Q: The target is the zinc ABC transporter substrate-binding protein from Halorubrum sp. BOL3-1.

Target sequence: MDGENAEVYADNAAAYRDQLEELDSEIQSVADDASKNTLFVAGHDAFQYLEDRYGLRVESLTGLSPDDQPTPRDIERAQDIIDEHGLAHVCADPLESQTAAEQLVEETDATGMLPLTAIPGQTGEWADNDWGYIEIMENINLDTLETALNA

Starting minibinder: SYYYIDRLNEIARRIYRDVKERGEPAPENLEALNRLKEEVAETSDPLMFEAMRFRIFLFELDIEELAARR

Predicted structure:
Amino acid sequence: MDGENAEVYADNAAAYRDQLEELDSEIQSVADDASKNTLFVAGHDAFQYLEDRYGLRVESLTGLSPDDQPTPRDIERAQDIIDEHGLAHVCADPLESQTAAEQLVEETDATGMLPLTAIPGQTGEWADNDWGYIEIMENINLDTLETALNA
Amino acid sequence: SYYYIDRLNEIARRIYRDVKERGEPAPENLEALNRLKEEVAETSDPLMFEAMRFRIFLFELDIEELAARR
């Protein structure tokens, strides 16, 4: 087990590390080329690595769950964030309820929602394409970053 | 659930502070990171596992770079 499998494990680890390095470079390139540096997330802020690694800012509303109806105070706070940073979009995780994000788009100057997922899972579309984590990041989150940070 | 992401963020905050103040991670915080890695490796959710691997990969790169500049 150990000798034969160790060679296979080493080869797989090197290939996977290359994929992680490529993903890191792709996110950095989007962040570097972007005209804005701030995202607004309707829900739990699970994107600290975007701030720590790539110098982005991720704004959210403390206490607002994705399945909550935002209060008038929440709507006011969201509009302030949108105004301060010139944002066009509310980001929401497609694997969570869309309730809070939909209401925020309806009640603020945001023009739409974009998908940004922290706990990757699969929707029917993602499963039809046989997407694992790297593909979800490249096809969902990177597209959202590029759109939101340049809108 | 956000359990593992939140644990990583808490550990990371402590280690960033360690490196800034002491030049290296404190042993107890490295131990916490290693326990988190072990728990993540035992998960049966492959996408959550890969997401956490990426986050930890990035964090460790950041720490190595910060420590090397000291």

A: All structures and outcomes here are a model's predictions, plausible but not confirmed by measurement.

Q: The first trial is F54L+F57V, in the binder's third helix. F54 packs against target L20, L23, D24, I27 and Y133, and F57 against target R17, L20 and E21. Is the predicted effect beneficial, detrimental or neutral?

A: Strongly detrimental. L54 reaches only target Y16, L20 and Y133, and V57 only L20. Smaller side chains probably leave this largely hydrophobic helical surface underfilled, though the blame can't be divided between them.

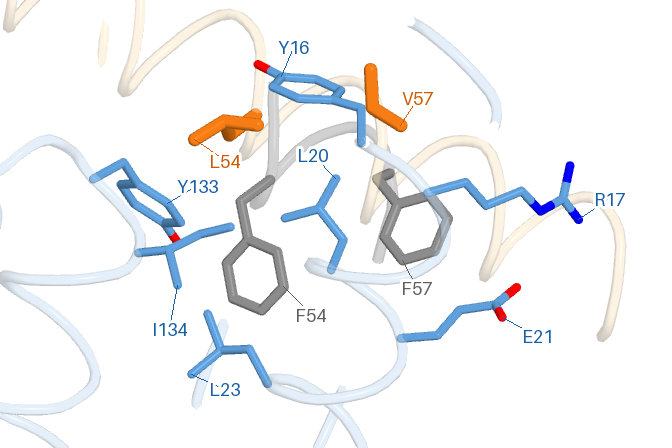
F54L+F57V, with old side chains in gray, new ones in orange, and target residues including L20, L23 and Y133 in blue. The close-ups each come from a single predicted structure, whose polar contacts are dashed; the text goes by what most predictions agree on, which may be fewer bonds.

Q: Binder R55, in the same helix, hydrogen-bonds to the backbone of target A46 and rests on target Y49. Is R55N predicted to bind more strongly or more weakly than the running best?

A: More weakly. N55 only grazes target Y49 and Y133. Asparagine seems too short to reach the loop backbone at A46.

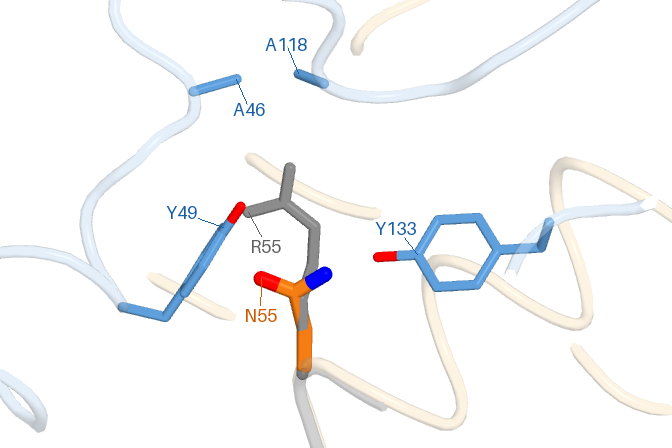
R55N with target A46, Y49, A118 and Y133.

Q: L47F+R55H pairs another replacement of that arginine with a change near the start of the third helix, where L47 contacts target Q122, G132, Y133 and I136. Does predicted binding get worse or better?

A: Worse, most likely. F47 lies against target P120, Q122 and G132. H55 keeps target Y49 and hydrogen-bonds to Y133, but loses A46. That lost backbone bond may be the cause, although neither change is isolated.

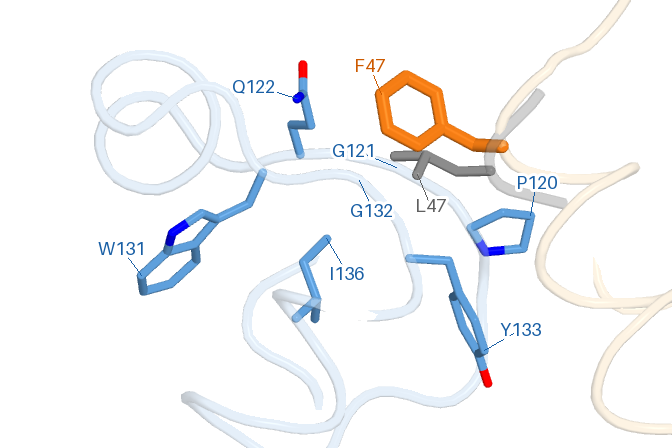
L47F with target P120, Q122, G132, Y133 and I136.

Q: R55K keeps a positive charge at the binder position that touches target A46 and Y49. True or false: it would boost predicted affinity.

A: False; predicted affinity goes down. K55 still lies on target Y49 but makes no bond to A46. Charge alone appears insufficient, which points to the reach and hydrogen-bonding geometry of arginine's guanidinium group.

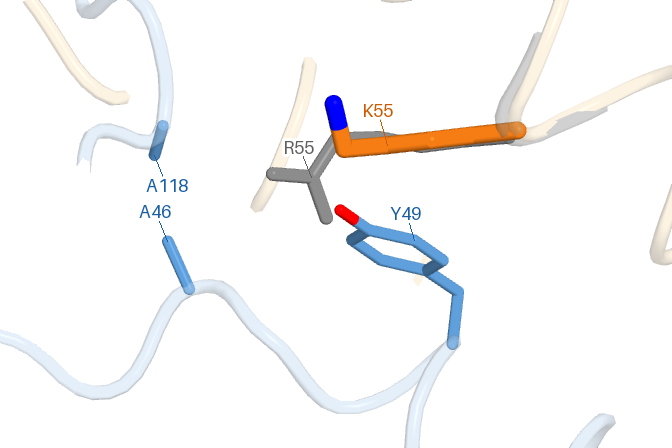
R55K with target A46, Y49 and A118.

Q: D6, in the binder's first helix, hydrogen-bonds to target H44. Is D6L expected to improve binding, or is it a liability?

A: Neither; it's predicted to be neutral, and D6 stays. L6 has no lasting contact with the target, so the H44 bond apparently adds little.

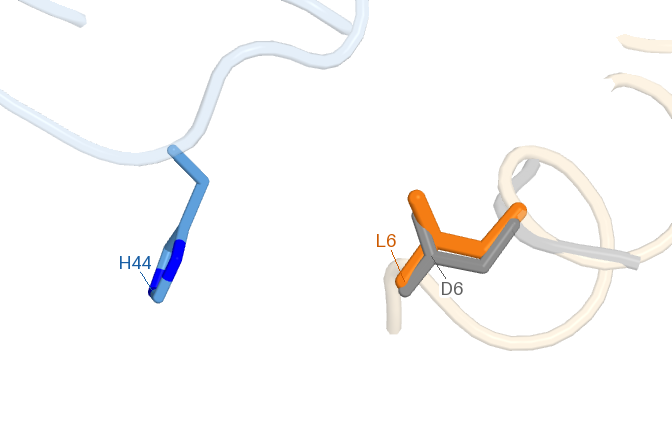
D6L with target H44.

Q: I5W+R55Y puts aromatic rings at binder I5, which packs against target A46 from the first helix, and R55, which bonds to A46 and touches target Y49. Which label fits the prediction: beneficial, detrimental or neutral?

A: Detrimental, by a wide margin. The binder can't be placed reliably, so there are no new contacts to interpret. Crowding around target A46 is only a guess.

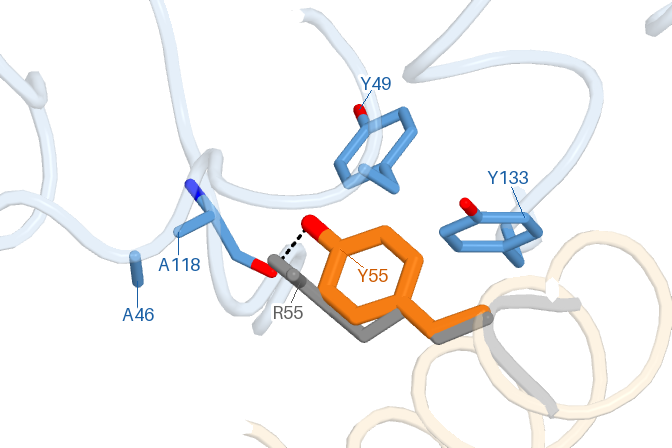
R55Y with target A46, Y49, A118 and Y133.

Q: D62, late in the binder's third helix, forms a salt bridge with target R53. Is D62N a stronger or weaker predicted binder than the running best?

A: Stronger, so it becomes the running best. N62 packs against target R53, hydrogen-bonds to it and also bonds to the backbone of target D52. An amide can donate hydrogen bonds as well as accept them, and removing the charge may ease repulsion from D52. Elsewhere, binder I5 and M48 pick up target I119.

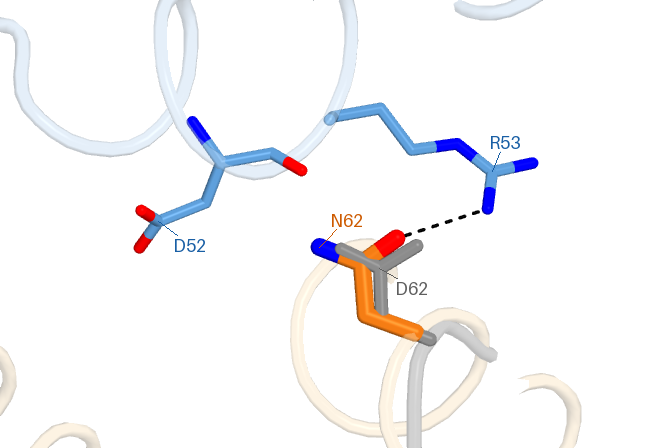
D62N with target D52 and R53.

Q: In the running best, third-helix E50 leans on target Y133. Does modelled binding get worse or better with E50S?

A: Most likely neither, and E50 stays. Serine still touches target Y133, suggesting that this contact needs neither glutamate's length nor its charge.

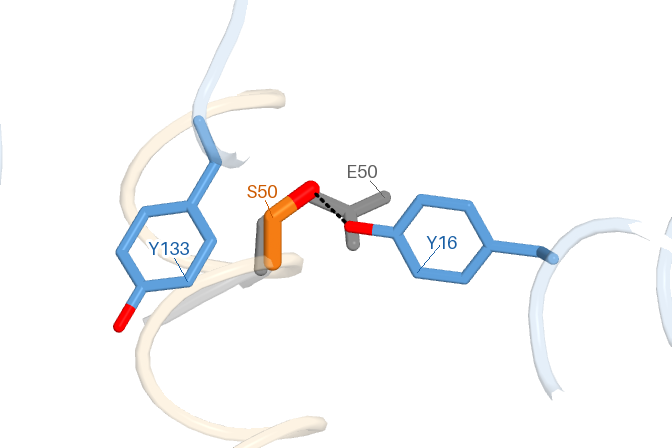
E50S with target Y16 and Y133.

Q: T43I+F49Y alters a binder loop residue and a third-helix residue, neither in steady contact with the target. True or false: the pair would raise computed affinity.

A: False; computed affinity stays level, and the pair isn't kept. Neither new side chain engages the target, which probably explains the tolerance.

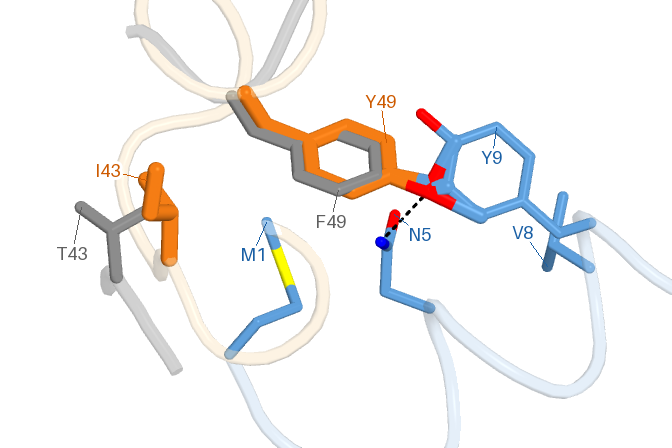
T43I+F49Y with target M1, N5, V8 and Y9.

Q: Next is M48L+R55P, both in the third helix. M48 touches target I119, while R55 bonds to the backbone of target A46 and A118 and rests on Y49. Is this a predicted improvement or a liability?

A: It's a severe liability in the model. L48 shifts to target P120, and P55 retains only Y49. Proline can't supply arginine's hydrogen bonds and tends to distort helices, making it the likelier culprit.

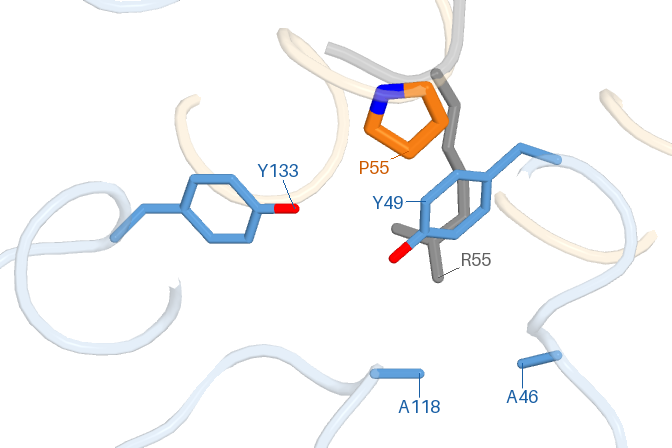
R55P with target A46, Y49, A118 and Y133.

Q: R13, in the binder's first helix, has no consistent target contact. Would you label R13D beneficial, detrimental or neutral for predicted binding?

A: Neutral, so R13 remains. D13 gains a hydrogen bond to target Q48 but sits near the like charge of target D52. The effects may cancel.

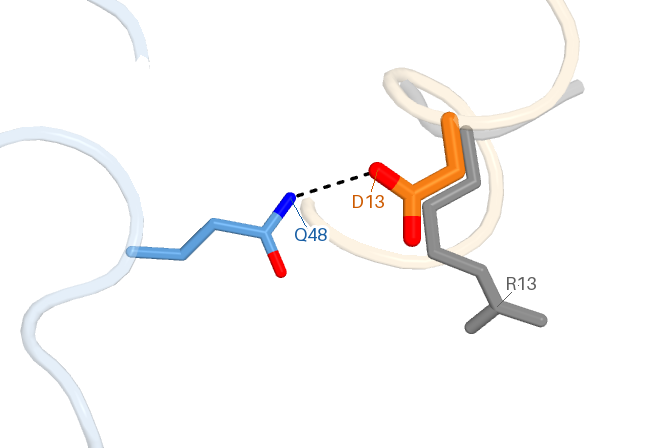
R13D with target Q48.

Q: A41E+M48L changes A41, which makes no target contact from the second helix, and M48, which touches target I119. Is it expected to bind more strongly or more weakly than the running best?

A: Neither; it's about on par and isn't adopted. E41 stays clear of the target, and L48 keeps I119. Leucine seems an adequate hydrophobic substitute, which supports blaming the proline in M48L+R55P.

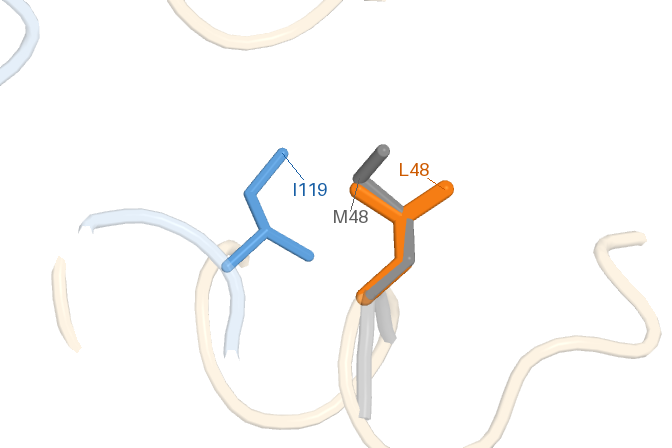
M48L with target I119.

Q: In Y16S+F54M, the binder's first-helix Y16 contacts target D52, and F54 covers target L20, L23, D24, I27 and Y133. Is predicted binding worse or better?

A: Worse, most likely. S16 loses touch with the target, and M54 keeps most of phenylalanine's partners but misses I27. Losing either ring could be responsible.

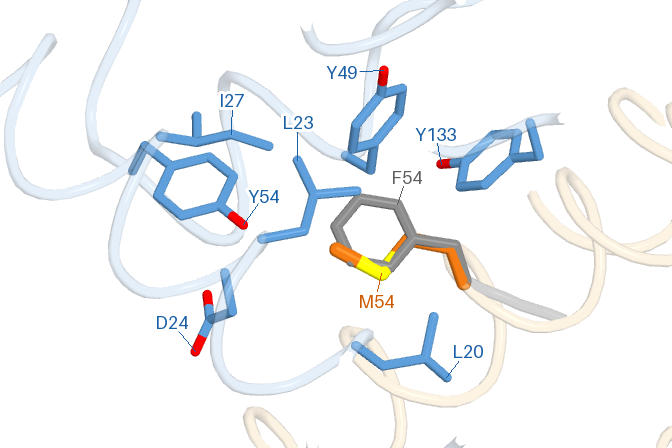
F54M with target L20, L23, D24, I27 and Y133.

Q: Now N9D+L47F. First-helix N9 touches target Q48, and L47 currently sits against target P120, G121, G132 and Y133. True or false: the pair would boost predicted affinity.

A: True, predicted affinity goes up, and this becomes the running best. D9 keeps target Q48, while F47 keeps leucine's partners and adds I136. Binder F54 also gains target Y49. The larger ring may fit well over the glycine-containing loops, but D9 could share the credit. In hindsight, histidine looks the likelier problem in L47F+R55H.

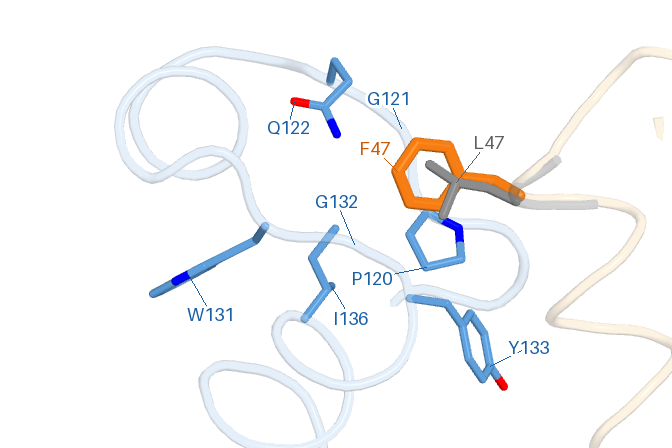
L47F with target P120, G121, G132, Y133 and I136.

Q: R13D+E50S combines earlier changes on this running best, where binder R13 has no steady partner and E50 touches target Y133. Does it improve modelled binding, or is it a liability?

A: Neither; it's neutral in the model and isn't carried forward. D13 again bonds to target Q48 near the negative D52, and S50 keeps Y133, much as each does alone.

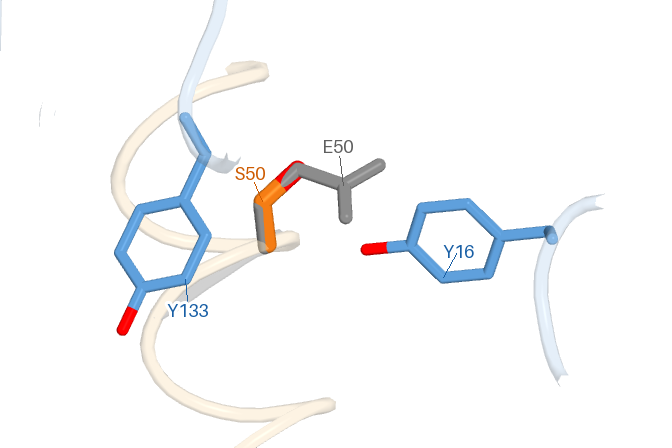
E50S with target Y16 and Y133.

Q: A51, in the binder's third helix, packs against target I119 and Y133. Is A51F predicted to be beneficial, detrimental or neutral?

A: Heavily detrimental. F51 adds target A118 and P120, but binder I5 and M48 lose target I119, and F47 loses Y133. The ring probably wedges into a space suited to a methyl group and displaces its neighbours.

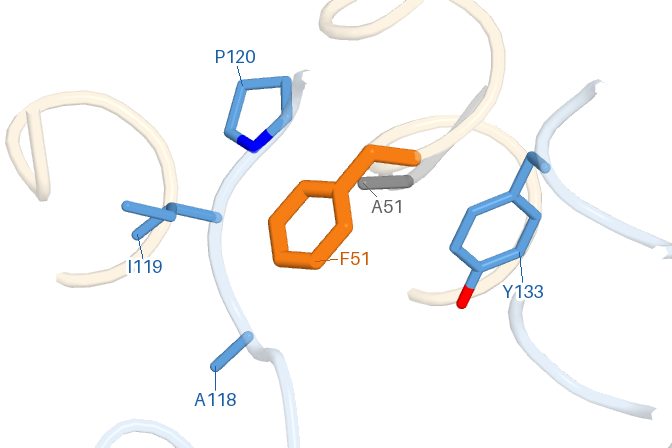
A51F with target A118, I119, P120 and Y133.

Q: In K37I+L58F, second-helix K37 has no target contact, while third-helix L58 nestles among target D24, Y49, R53 and Y54. Is the variant a stronger or weaker predicted binder than the running best?

A: Much weaker. I37 stays off the target, and F58 keeps only target D24 and R53. Binder F47 also loses target G132, Y133 and I136. The ring may be too bulky for leucine's site, tilting the helix, though an indirect effect of K37I can't be excluded.

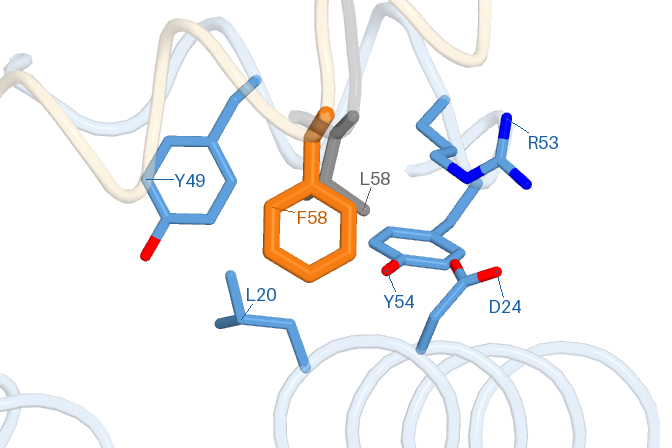
L58F with target L20, D24, Y49, R53 and Y54.

Q: E31R+F59L changes residues in the binder's second and third helices, neither with a steady target partner. Does predicted binding get worse or better?

A: Most likely neither, so the running best stands. R31 and L59 also stay out of the interface, which probably explains the result.

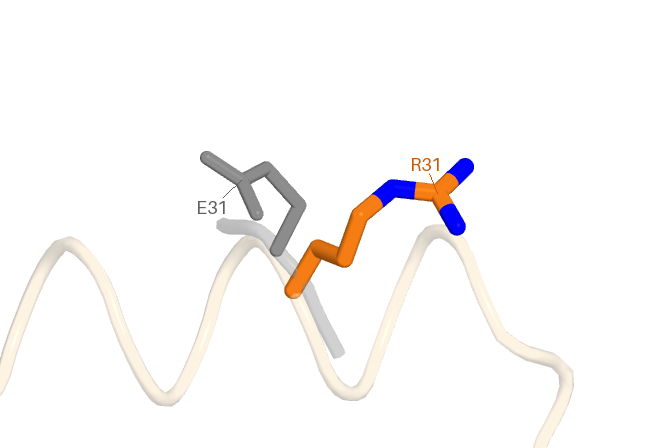
E31R, with no target residue close enough to be drawn.

Q: Which design is best overall?

A: The one carrying N9D+L47F+D62N, which has a confidently modelled interface and is predicted to bind far better than the start.

Final sequence: SYYYIDRLDEIARRIYRDVKERGEPAPENLEALNRLKEEVAETSDPFMFEAMRFRIFLFELNIEELAARR

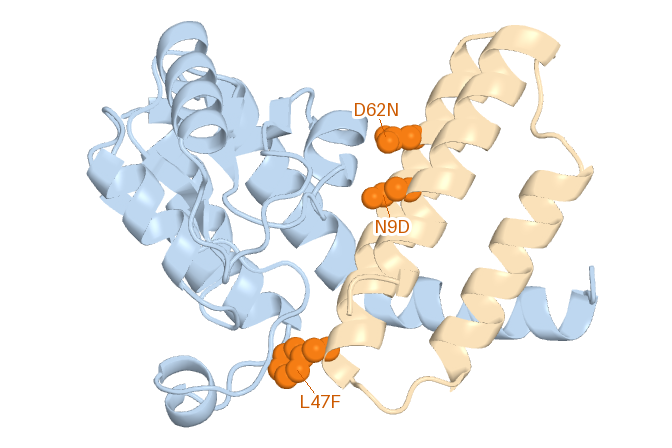
The whole final complex, with the target pale blue, the binder pale orange and side chains that differ from the start as orange spheres.

Q: What does this target want from a binder?

A: The predictions favor a closely fitted third helix carrying most of the interface. Large hydrophobic rings at binder 54 and 57 cover the target surface around L20, and phenylalanine at 47, adopted together with D9, lies against target P120, G132, Y133 and I136. Between and beside them, the fit favors a small alanine at 51, leucine at 58, and methionine or leucine at 48.

The favored polar anchors are arginine at binder 55, reaching the backbone of target A46, and asparagine at 62, bonding to target D52 and R53. The first helix adds contacts through I5, D9 and Y16, while binder positions 6, 13 and 50 tolerate the changes tried.

The predictions argue against replacing binder R55, shrinking F54 and F57 together, and adding bulk at 51 or, probably, 58. Extra contacts at one position appear to be no help when they push neighbouring residues off the target.